# Mutational analysis of a nanobody designed against RimP

The target was ribosome maturation factor RimP from Pyrodictiaceae. The site lay mainly on its β-strands, with contributions from nearby loops and helices.

Target sequence: MMGCKSRLKELIGEELSEEDICKIAVFAVKALKPVLDRVRLPLRGLDYFEIDPEGPRVIVKLVKPVDLVAEAYIDMSPDGVELSLELALEPGLNKSRVETMLANRIEESGEFMGVREYDLSYDPQRGTLTMLFESNLVTELPSVNVIKEIVTDVVSQLQGRG

Starting nanobody (VHH) sequence: QVQLVESGGGLVQPGGSLRLSCAASGITFIIRYMGWYRQAPGKQRELVARSYKRNPIEYADSVKGRFTISRDNDKSTVYLQMNSLKPEDTAVYYCNIRTWDPPALRSYDSWGQGTQVTVSS

Co-folded model of the target and the binder:
């Protein structure tokens, strides 16, 4: 934490005054707040951000141990926006079935109509599900609440089978 | 570490053709897309073509109908066939791969060193 100024200097390649750092932080919050509201993630979970020195790219990490969501990343650039989530599930579920059932639910749902690309990775040893959603616009990212509902349904179906 | 090696650039007359290749190695993360960008002197790097897993191939308007991207997934290689070349296509062409590391929740861009394409009038 003591390295915030040093990290900004490393990313930007310049030393900045406290006033300039504050202006950048205010700008970042103004850009981030609508995005977080759209996807239903709280701003208070912000842990890390990165500004790409080769172009306008903002990467934020949200560490929020609430419900299933352990972590979230939002990556915003001129090429598109990404929402990446780590969800805490139980270990030992069948990887292929988790991923296939989730893919089917995503492909069926209108919530994901604006998703340009998505990926899933379930780790049965850790019990973690990581998901990535990419869209052209922030307004086209899926709601984390809908994602949690779909994941909960799939896990319930897999466990109820047994 | 992902390593990208471009080849196939060179000098060509207007109206000519070139085929660029990009061989990728060291890929340990999930591939999101592979593509080509270009940068002319004094200009910003711009997208030329991008191949997604599911979405349609994306082309810059200035190259549609003339350039074709293709992939050989067995060899982790992406190609750019450039036909009807014009002087304004003169640039350094860069191969790009974007990958996703699920445990880290991070996406990464990897770039080649670039290959020069010169279309001389």
């Amino acid at each position: 934490m003591m390295g915030c100024k040093s990290r900004l200097k490393e990313l930007i390649g310049e030393e900045l005054s406290e006033e300039d750092i504050c202006k950048i932080a205010v700008f970042a919050v103004k850009a981030l707040k609508p995005v977080l509201d759209r996807v239903r993630l709280p701003l208070r979970g912000l842990d890390y951000f990165e500004i790409d020195p080769e172009g306008p790219r903002v990467i934020v990490k949200l560490v929020k141990p609430v419900d299933l969501v352990a972590e979230a990343y939002i990556d915003m650039s001129p090429d598109g926006v990404e929402l990446s989530l780590e969800l805490a599930l139980e270990p030992g579920l069948n990887k292929s079935r988790v991923e296939t059932m989730l893919a089917n639910r995503i492909e069926e749902s209108g919530e994901f109509m604006g998703v340009r690309e998505y990926d899933l990775s379930y780790d049965p040893q850790r019990g973690t599900l990581t998901m990535l959603f990419e869209s052209n616009l922030v307004t086209e990212l899926p709601s984390v609440n809908v994602i949690k509902e779909i994941v909960t349904d799939v896990v319930s179906q897999l466990q109820g089978r047994g | 570490q992902v390593q990208l090696v471009e080849s196939g650039g060179g000098l060509v007359q207007p109206g000519g053709s070139l085929r660029l290749s990009c061989a990728a190695s060291g890929i340990t993360f999930i591939i999101r897309y592979m593509g080509w960008y270009r940068q002319a002197p004094g200009k910003q790097r711009e997208l030329v073509a991008r191949s997604y897993k599911r979405n349609p191939i994306e082309y810059a308007d200035s190259v549609k109908g003339r350039f074709t991207i293709s992939r050989d997934n067995d060899k982790s290689t992406v190609y750019l066939q450039m036909n009807s070349l014009k002087p304004e296509d003169t640039a350094v062409y860069y191969c790009n791969i974007r990958t996703w590391d699920p445990p880290a929740l991070r996406s990464y861009d990897s770039w080649g060193q670039g290959t020069q394409v010169t279309v001389s009038s």

All structures and binding effects came from computation rather than experiment. Numbering is sequential along each chain, not by an antibody scheme, and residues belong to the binder unless marked as the target's. Each mutant was built from the working design, the best so far, and its mutations were carried forward only if predicted binding improved.

## Mutant 1

Judged against the starting design, Asn55Arg, Arg98Tyr and Trp100Val diminished predicted binding. Neither the parent nor this CDR2 and CDR3 variant could be placed reliably on the target, so contacts could not explain the decline.

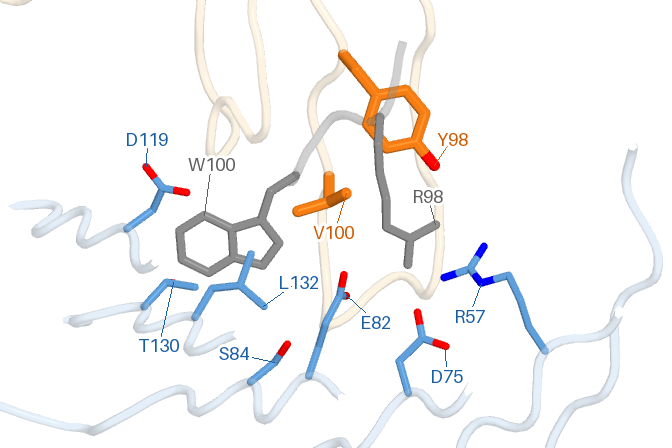
Trp100Val and Arg98Tyr, with old side chains in gray and new ones in orange, near target residues in blue, including Glu82, Asp119 and Leu132. Throughout, dashed lines are the polar contacts of just the one model drawn; only those that persist from model to model count as bonds in the text.

## Mutant 2

The variant with Tyr52Phe, Arg54Ser and Arg98Phe was predicted to be a weaker binder than the starting design. It removed positive charge from CDR2 and CDR3, but its position on the target remained too uncertain to interpret.

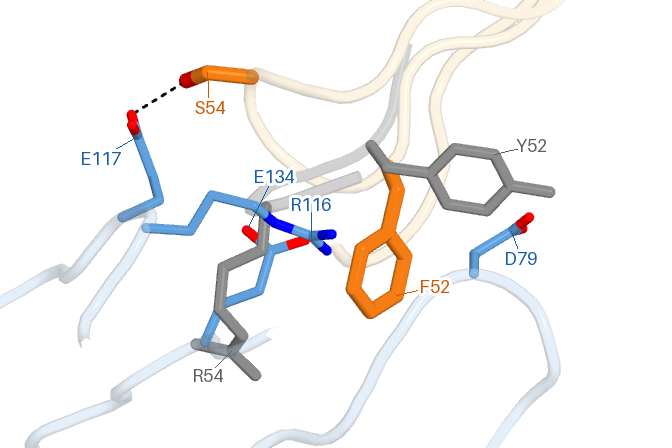
Tyr52Phe and Arg54Ser near target Arg116, Glu117 and Glu134, with the old binder laid onto the new pose.

## Mutant 3

The binder carrying Arg32Lys and Leu105Pro far outperformed the starting design in predicted binding and became the working design. A well-defined complex emerged. In CDR1, Lys32 formed salt bridges with an acidic cluster, target Glu82, Asp119 and Glu134. In CDR3, Pro105 rested against target Tyr73 and made a backbone hydrogen bond to target Ser84. Charge pairing and a stiffer loop may both have helped, but their effects were not separated.

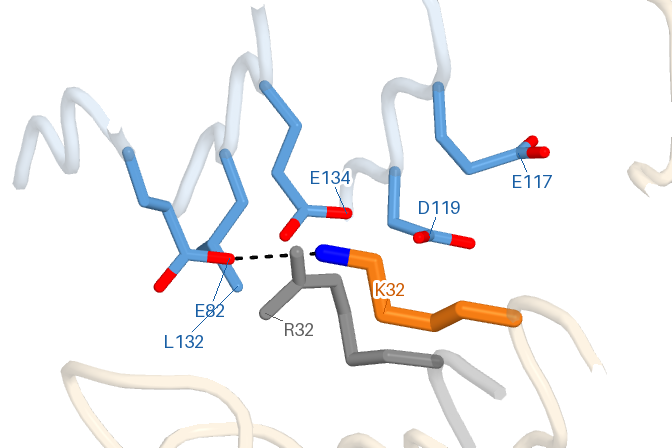
Arg32Lys near target Glu82, Asp119 and Glu134.

## Mutant 4

With Ile30Arg, Lys32Arg and Tyr33Arg in CDR1, predicted affinity came out ahead of the working design, and all three were kept. Where isoleucine had only grazed target Asp119, Arg30 formed a salt bridge, adding a hydrogen bond to the backbone of target Leu120. Arg32 still paired with target Glu82 and Glu134, and Arg33 exchanged tyrosine's hydrogen bonds for a salt bridge to target Glu134. The added positive charge probably suited this acidic surface.

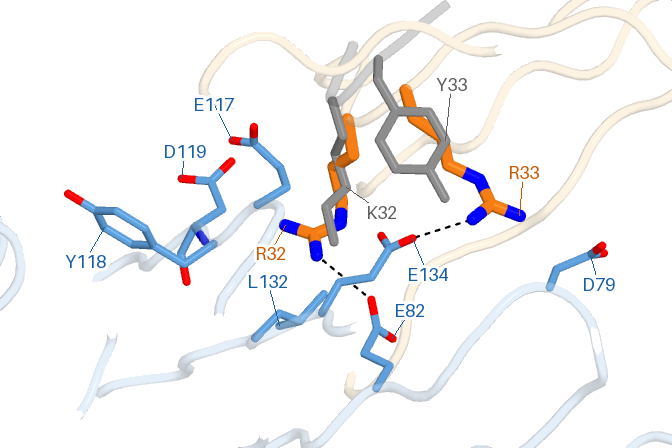
Lys32Arg and Tyr33Arg near target Asp79, Glu82 and Glu134.

## Mutant 5

Relative to the working design, Pro103Met, Arg106Leu and Asp109Gly in CDR3 greatly diminished predicted binding. Leu106 preserved the packing against target Ile59 and Tyr73, and position 103 stayed peripheral. However, Gly109 lost aspartate's salt bridge to target Arg57, and Glu58 and Arg98 lost theirs to target Arg116 and Glu134, respectively. Ion pairs gained with target Asp79 apparently did not compensate.

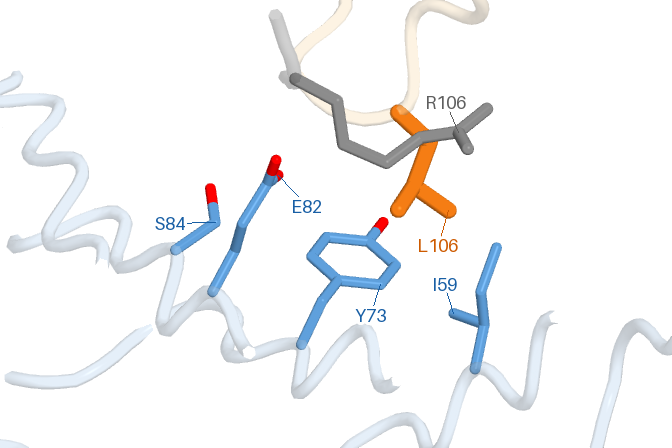
Arg106Leu near target Ile59 and Tyr73.

## Mutant 6

The Arg54Lys, Glu58Asn and Ser107Gly variant was modelled as a much weaker binder than the working design. In CDR2, Lys54 kept the salt bridge to target Glu107 but lost arginine's hydrogen bonds and packing along target Val115, Glu117 and Tyr118, suggesting that charge alone was insufficient. Asn58 lost hold of target Arg116 and Asn136, and Gly107 in CDR3 no longer hydrogen-bonded to target Glu82.

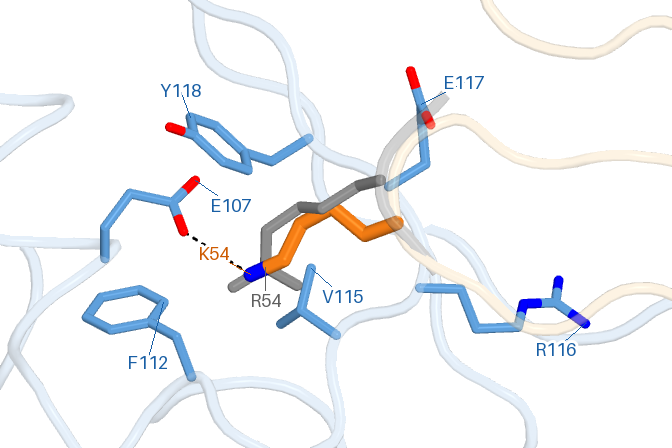
Arg54Lys near target Glu107, Val115 and Tyr118.

## Mutant 7

Carrying Arg30Lys, Tyr52Gly, Asn55Pro and Ala104Val, the nanobody underperformed the working design in predicted binding. Lys30 retained only the salt bridge to target Asp119, and position 104 remained marginal. The cost may have arisen in CDR2, where glycine removed a ring lying against target Arg116, Glu117 and Glu134, and proline, which cannot donate hydrogen bonds, lost asparagine's bonds to the target backbone.

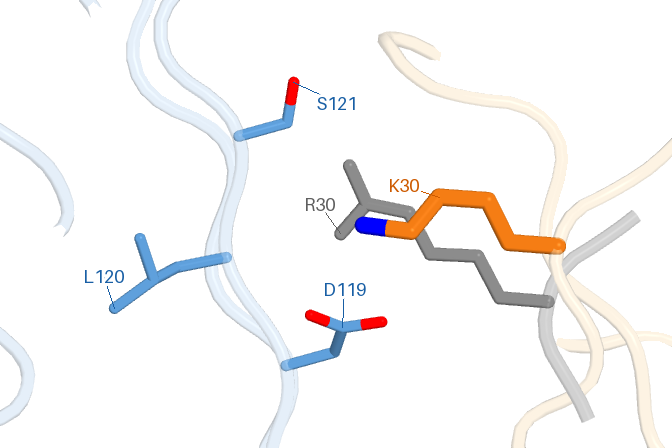
Arg30Lys near target Asp119, Leu120 and Ser121.

## Mutant 8

The computed affinity of the Pro103Gln and Arg106Gln variant fell far behind that of the working design. No reliable binding arrangement was found. Arg106 had lain against target Ile59 and Tyr73, whereas Pro103 had scarcely reached target Thr130. Lost arginine packing was a plausible cause, although removing proline could also have loosened CDR3.

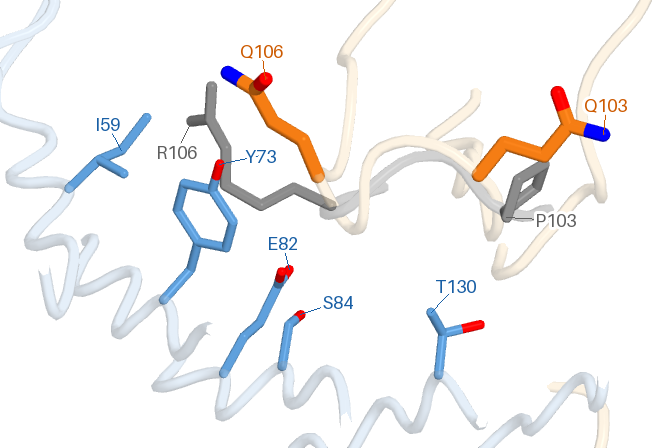
Arg106Gln and Pro103Gln near target Ile59, Tyr73 and Thr130.

## Mutant 9

Compared with the working design, Tyr52Asp, Arg54Thr and Arg106Leu sharply reduced predicted binding. Asp52 gave up tyrosine's packing and brought negative charge near target Glu117, while Thr54 lost the salt bridge to target Glu107. Leu106 again preserved contact with target Ile59 and Tyr73, so the visible losses lay mainly in CDR2, though a cost from leucine could not be excluded.

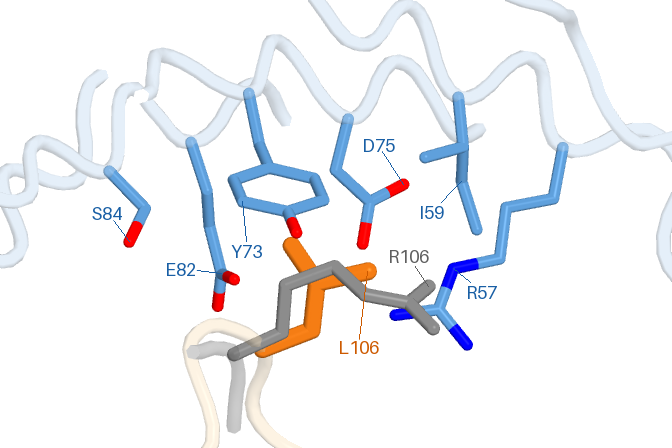
Arg106Leu near target Arg57, Ile59, Tyr73 and Asp75.

## Mutant 10

With Arg30Gln, Arg32Leu, Arg33Lys and Trp100Thr, the nanobody was predicted to be a far weaker binder than the working design. It could no longer be positioned with confidence. The mutations replaced the CDR1 arginines facing the acidic cluster and the CDR3 tryptophan covering target Asp119, Leu120, Ser121, Thr130 and Leu132, probably weakening charge pairing and packing together.

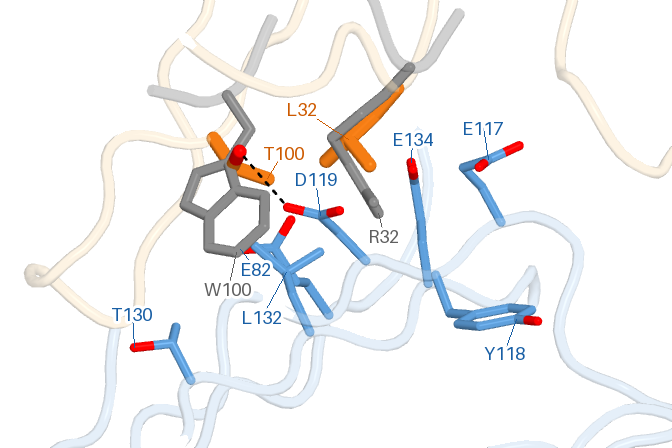
Arg32Leu and Trp100Thr near target Glu82, Asp119, Leu132 and Glu134.

## Mutant 11

The binder bearing Lys53Gln, Pro105Ala and Arg106Lys fell far short of the working design in predicted binding. Gln53 lost a backbone hydrogen bond to target Glu117. Ala105 left target Tyr73 and Ser84 for target Thr130, and Lys106 only brushed target Tyr73. Ser107 also lost its backbone bond to target Glu82, suggesting that this stretch of CDR3 had loosened.

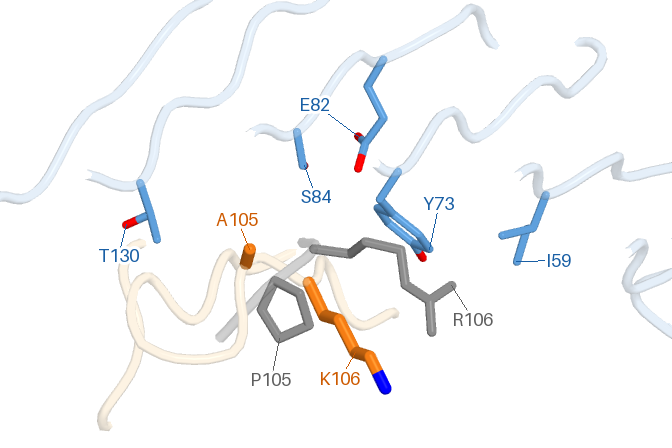
Arg106Lys and Pro105Ala near target Ile59, Tyr73, Ser84 and Thr130.

## Mutant 12

Predicted affinity with Arg33Tyr and Glu58Asn came out behind that of the working design. Each mutation removed a salt bridge, from position 33 to target Glu134 and from position 58 to target Arg116. Tyr52 also lost contact with target Glu134. Neutral side chains appeared to suit these charged partners less well.

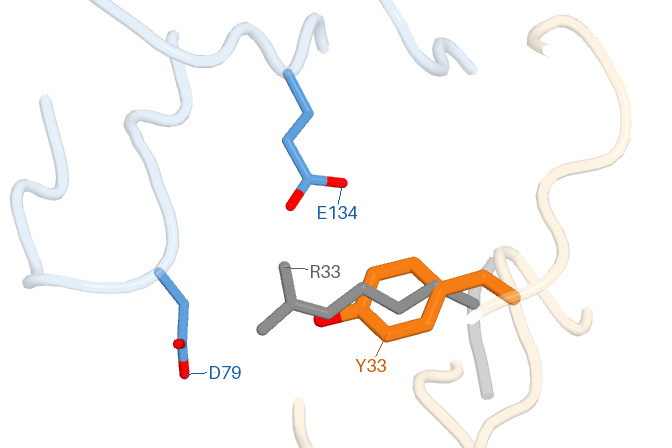
Arg33Tyr near target Asp79 and Glu134.

## Mutant 13

Judged against the working design, Arg30Thr, Asn55Ser, Pro105Leu and Tyr108Ser left predicted binding about the same and were not kept. Thr30 lost the salt bridge to target Asp119, but Arg32 and Lys53 took up that partner. Leu105 spread onto target Glu71, Leu85 and Glu86 while keeping the backbone bond to target Ser84. Ser55 still held target Arg116, and position 108 had no stable contact. Gains and losses may have cancelled.

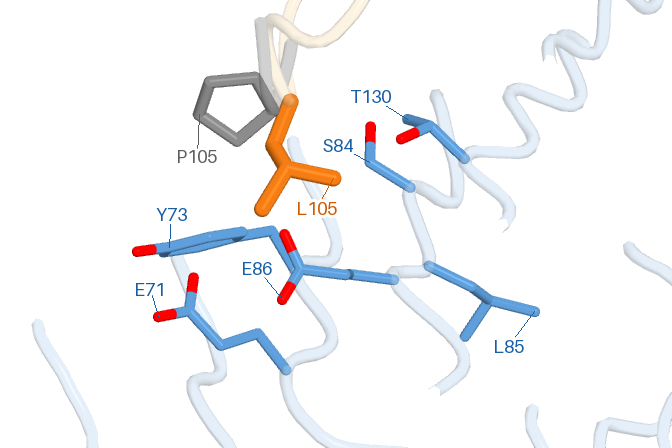
Pro105Leu near target Glu71, Tyr73, Ser84, Leu85 and Glu86.

## Mutant 14

The Phe29Gly, Asn55Ser, Ile57Asp and Ala104Arg variant was predicted to be a stronger binder than the working design and replaced it. The contacts did not explain the gain. Positions 29 and 57 had no persistent target contact before or after, and Arg104, like alanine, only skimmed target Thr130. Ser55 kept the hydrogen bond to the backbone of target Arg116 but lost that to target Val115.

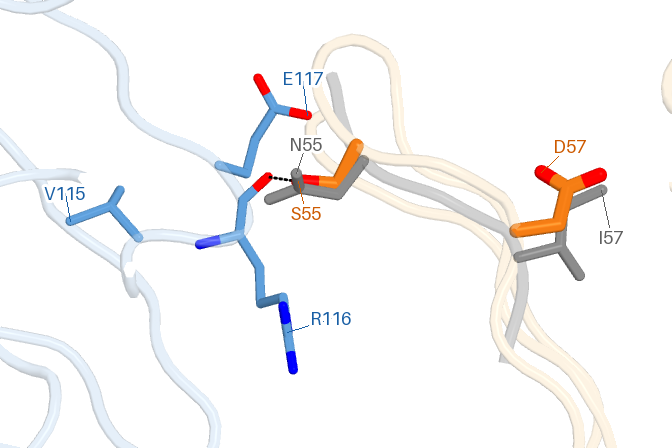
Asn55Ser and Ile57Asp near target Val115, Arg116 and Glu117.

## Mutant 15

The binder carrying Arg33Ala, Arg50Lys, Tyr52Trp and Arg54Asn greatly underperformed the new working design in predicted binding. Ala33 and Asn54 lost the salt bridges to target Glu134 and Glu107, respectively. Lys50 paired with target Asp79, and Trp52 lay against target Arg116 and Glu134, but these contacts apparently could not replace those of the long, charged side chains.

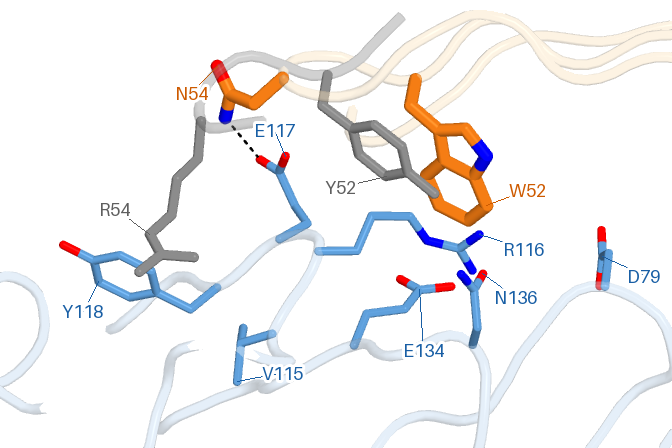
Arg54Asn and Tyr52Trp near target Arg116, Glu117 and Glu134.

## Mutant 16

With Arg50Lys, Glu58Gln, Pro102Arg and Pro105Met, computed affinity trailed that of the working design by a wide margin. The binder shifted on the target. Lys50 and Arg102 gained salt bridges to target Asp79 and Asp119, respectively, but Lys50 sat near the like-charged target Arg116, with which Gln58 could form no ion pair. Met105 packed more broadly yet lost the backbone bond to target Ser84. Replacing both prolines may have reshaped CDR3.

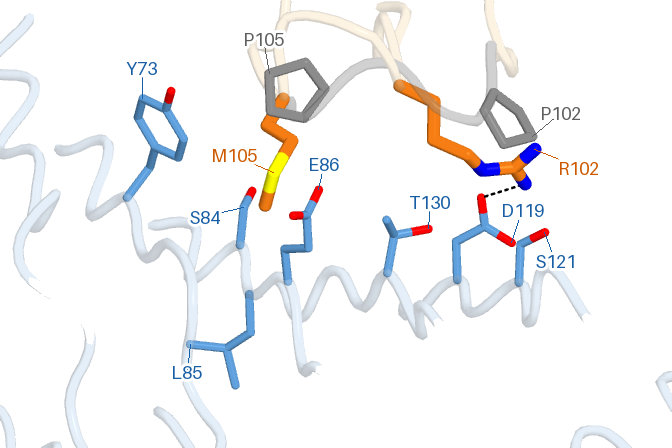
Pro105Met and Pro102Arg near target Tyr73, Ser84, Asp119 and Ser121.

## Mutant 17

Set against the working design, Arg30Leu, Pro102Leu and Pro105Leu greatly diminished predicted binding. Each leucine packed against the target, but Leu30 lost arginine's polar bonds to target Asp119 and Leu120. Leu105 also lacked the backbone bond to target Ser84 that it had made in mutant 13, so its fit probably depended on the rest of the loop, perhaps on Pro102.

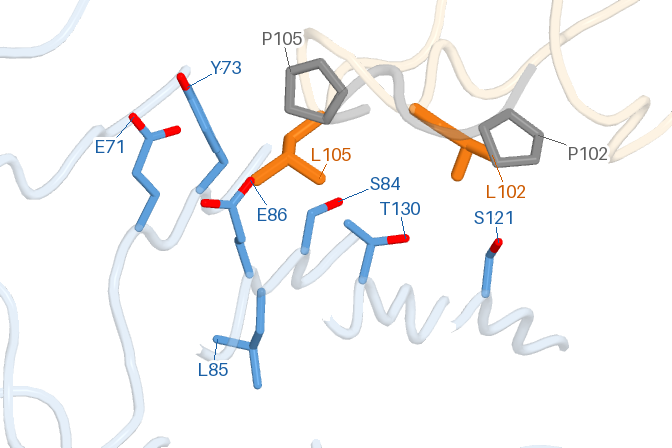
Pro105Leu and Pro102Leu near target Tyr73, Ser84 and Ser121.

## Mutant 18

The Arg32Lys, Ser55Asp, Arg106Lys and Ser107Asp variant was modelled as a much weaker binder than the working design. Its position on the target changed. Lys32 lost the salt bridge to target Glu134, Asp55 lost the hydrogen bond to the backbone of target Arg116, and Lys106 disengaged from target Ile59, Tyr73 and Asp75. Asp107 replaced serine's hydrogen bonds to target Glu82 with a probably repulsive negative charge.

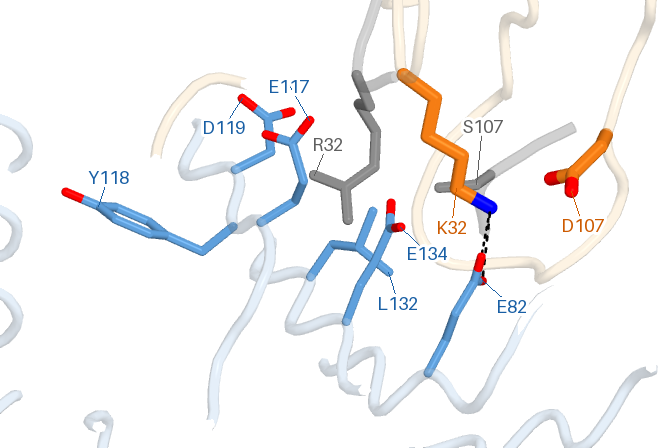
Arg32Lys and Ser107Asp near target Glu82, Leu132 and Glu134.

## Final design and target preferences

Mutant 14 was the best design overall, with a confidently modelled interface and far better predicted binding than the start. It carried Phe29Gly, Ile30Arg, Tyr33Arg, Asn55Ser, Ile57Asp, Ala104Arg and Leu105Pro, with position 32 restored to arginine.

Final sequence: QVQLVESGGGLVQPGGSLRLSCAASGITGRIRRMGWYRQAPGKQRELVARSYKRSPDEYADSVKGRFTISRDNDKSTVYLQMNSLKPEDTAVYYCNIRTWDPPRPRSYDSWGQGTQVTVSS

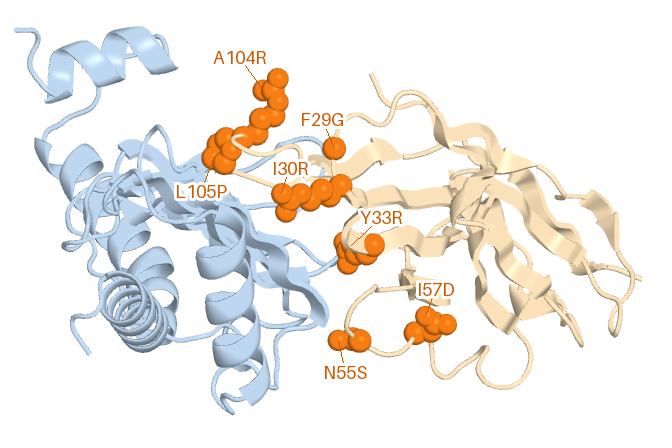
The final complex, with the target in pale blue, the binder in pale orange and side chains that differ from the start as orange spheres.

Because mutations always came in groups, preferences at single positions are inferences. In CDR1, the predictions favored arginines at 32 and 33, facing target Glu82 and Glu134. Arg30 suited target Asp119 but appeared replaceable in one combination. In CDR2, they favored Tyr52 for packing, Arg54 for its reach to target Glu107 and the target backbone, a small hydrogen-bond donor at 55, and Glu58 opposite target Arg116.

In CDR3, they favored the broad ring of Trp100 over the target strands, Pro102, Arg106 along target Ile59 and Tyr73, and Ser107 bonded to target Glu82. Position 105 fared best when its backbone bonded to target Ser84, as it did with proline and once with leucine.

The predictions disfavored combinations that put aspartate at 52 or 107 beside the target's acids, neutralized Glu58, or replaced Arg54 or Arg106, even with lysine. Overall, they favored long basic side chains over the acidic cluster, an acidic partner for target Arg116, and loops shaped to preserve packing and backbone hydrogen bonds.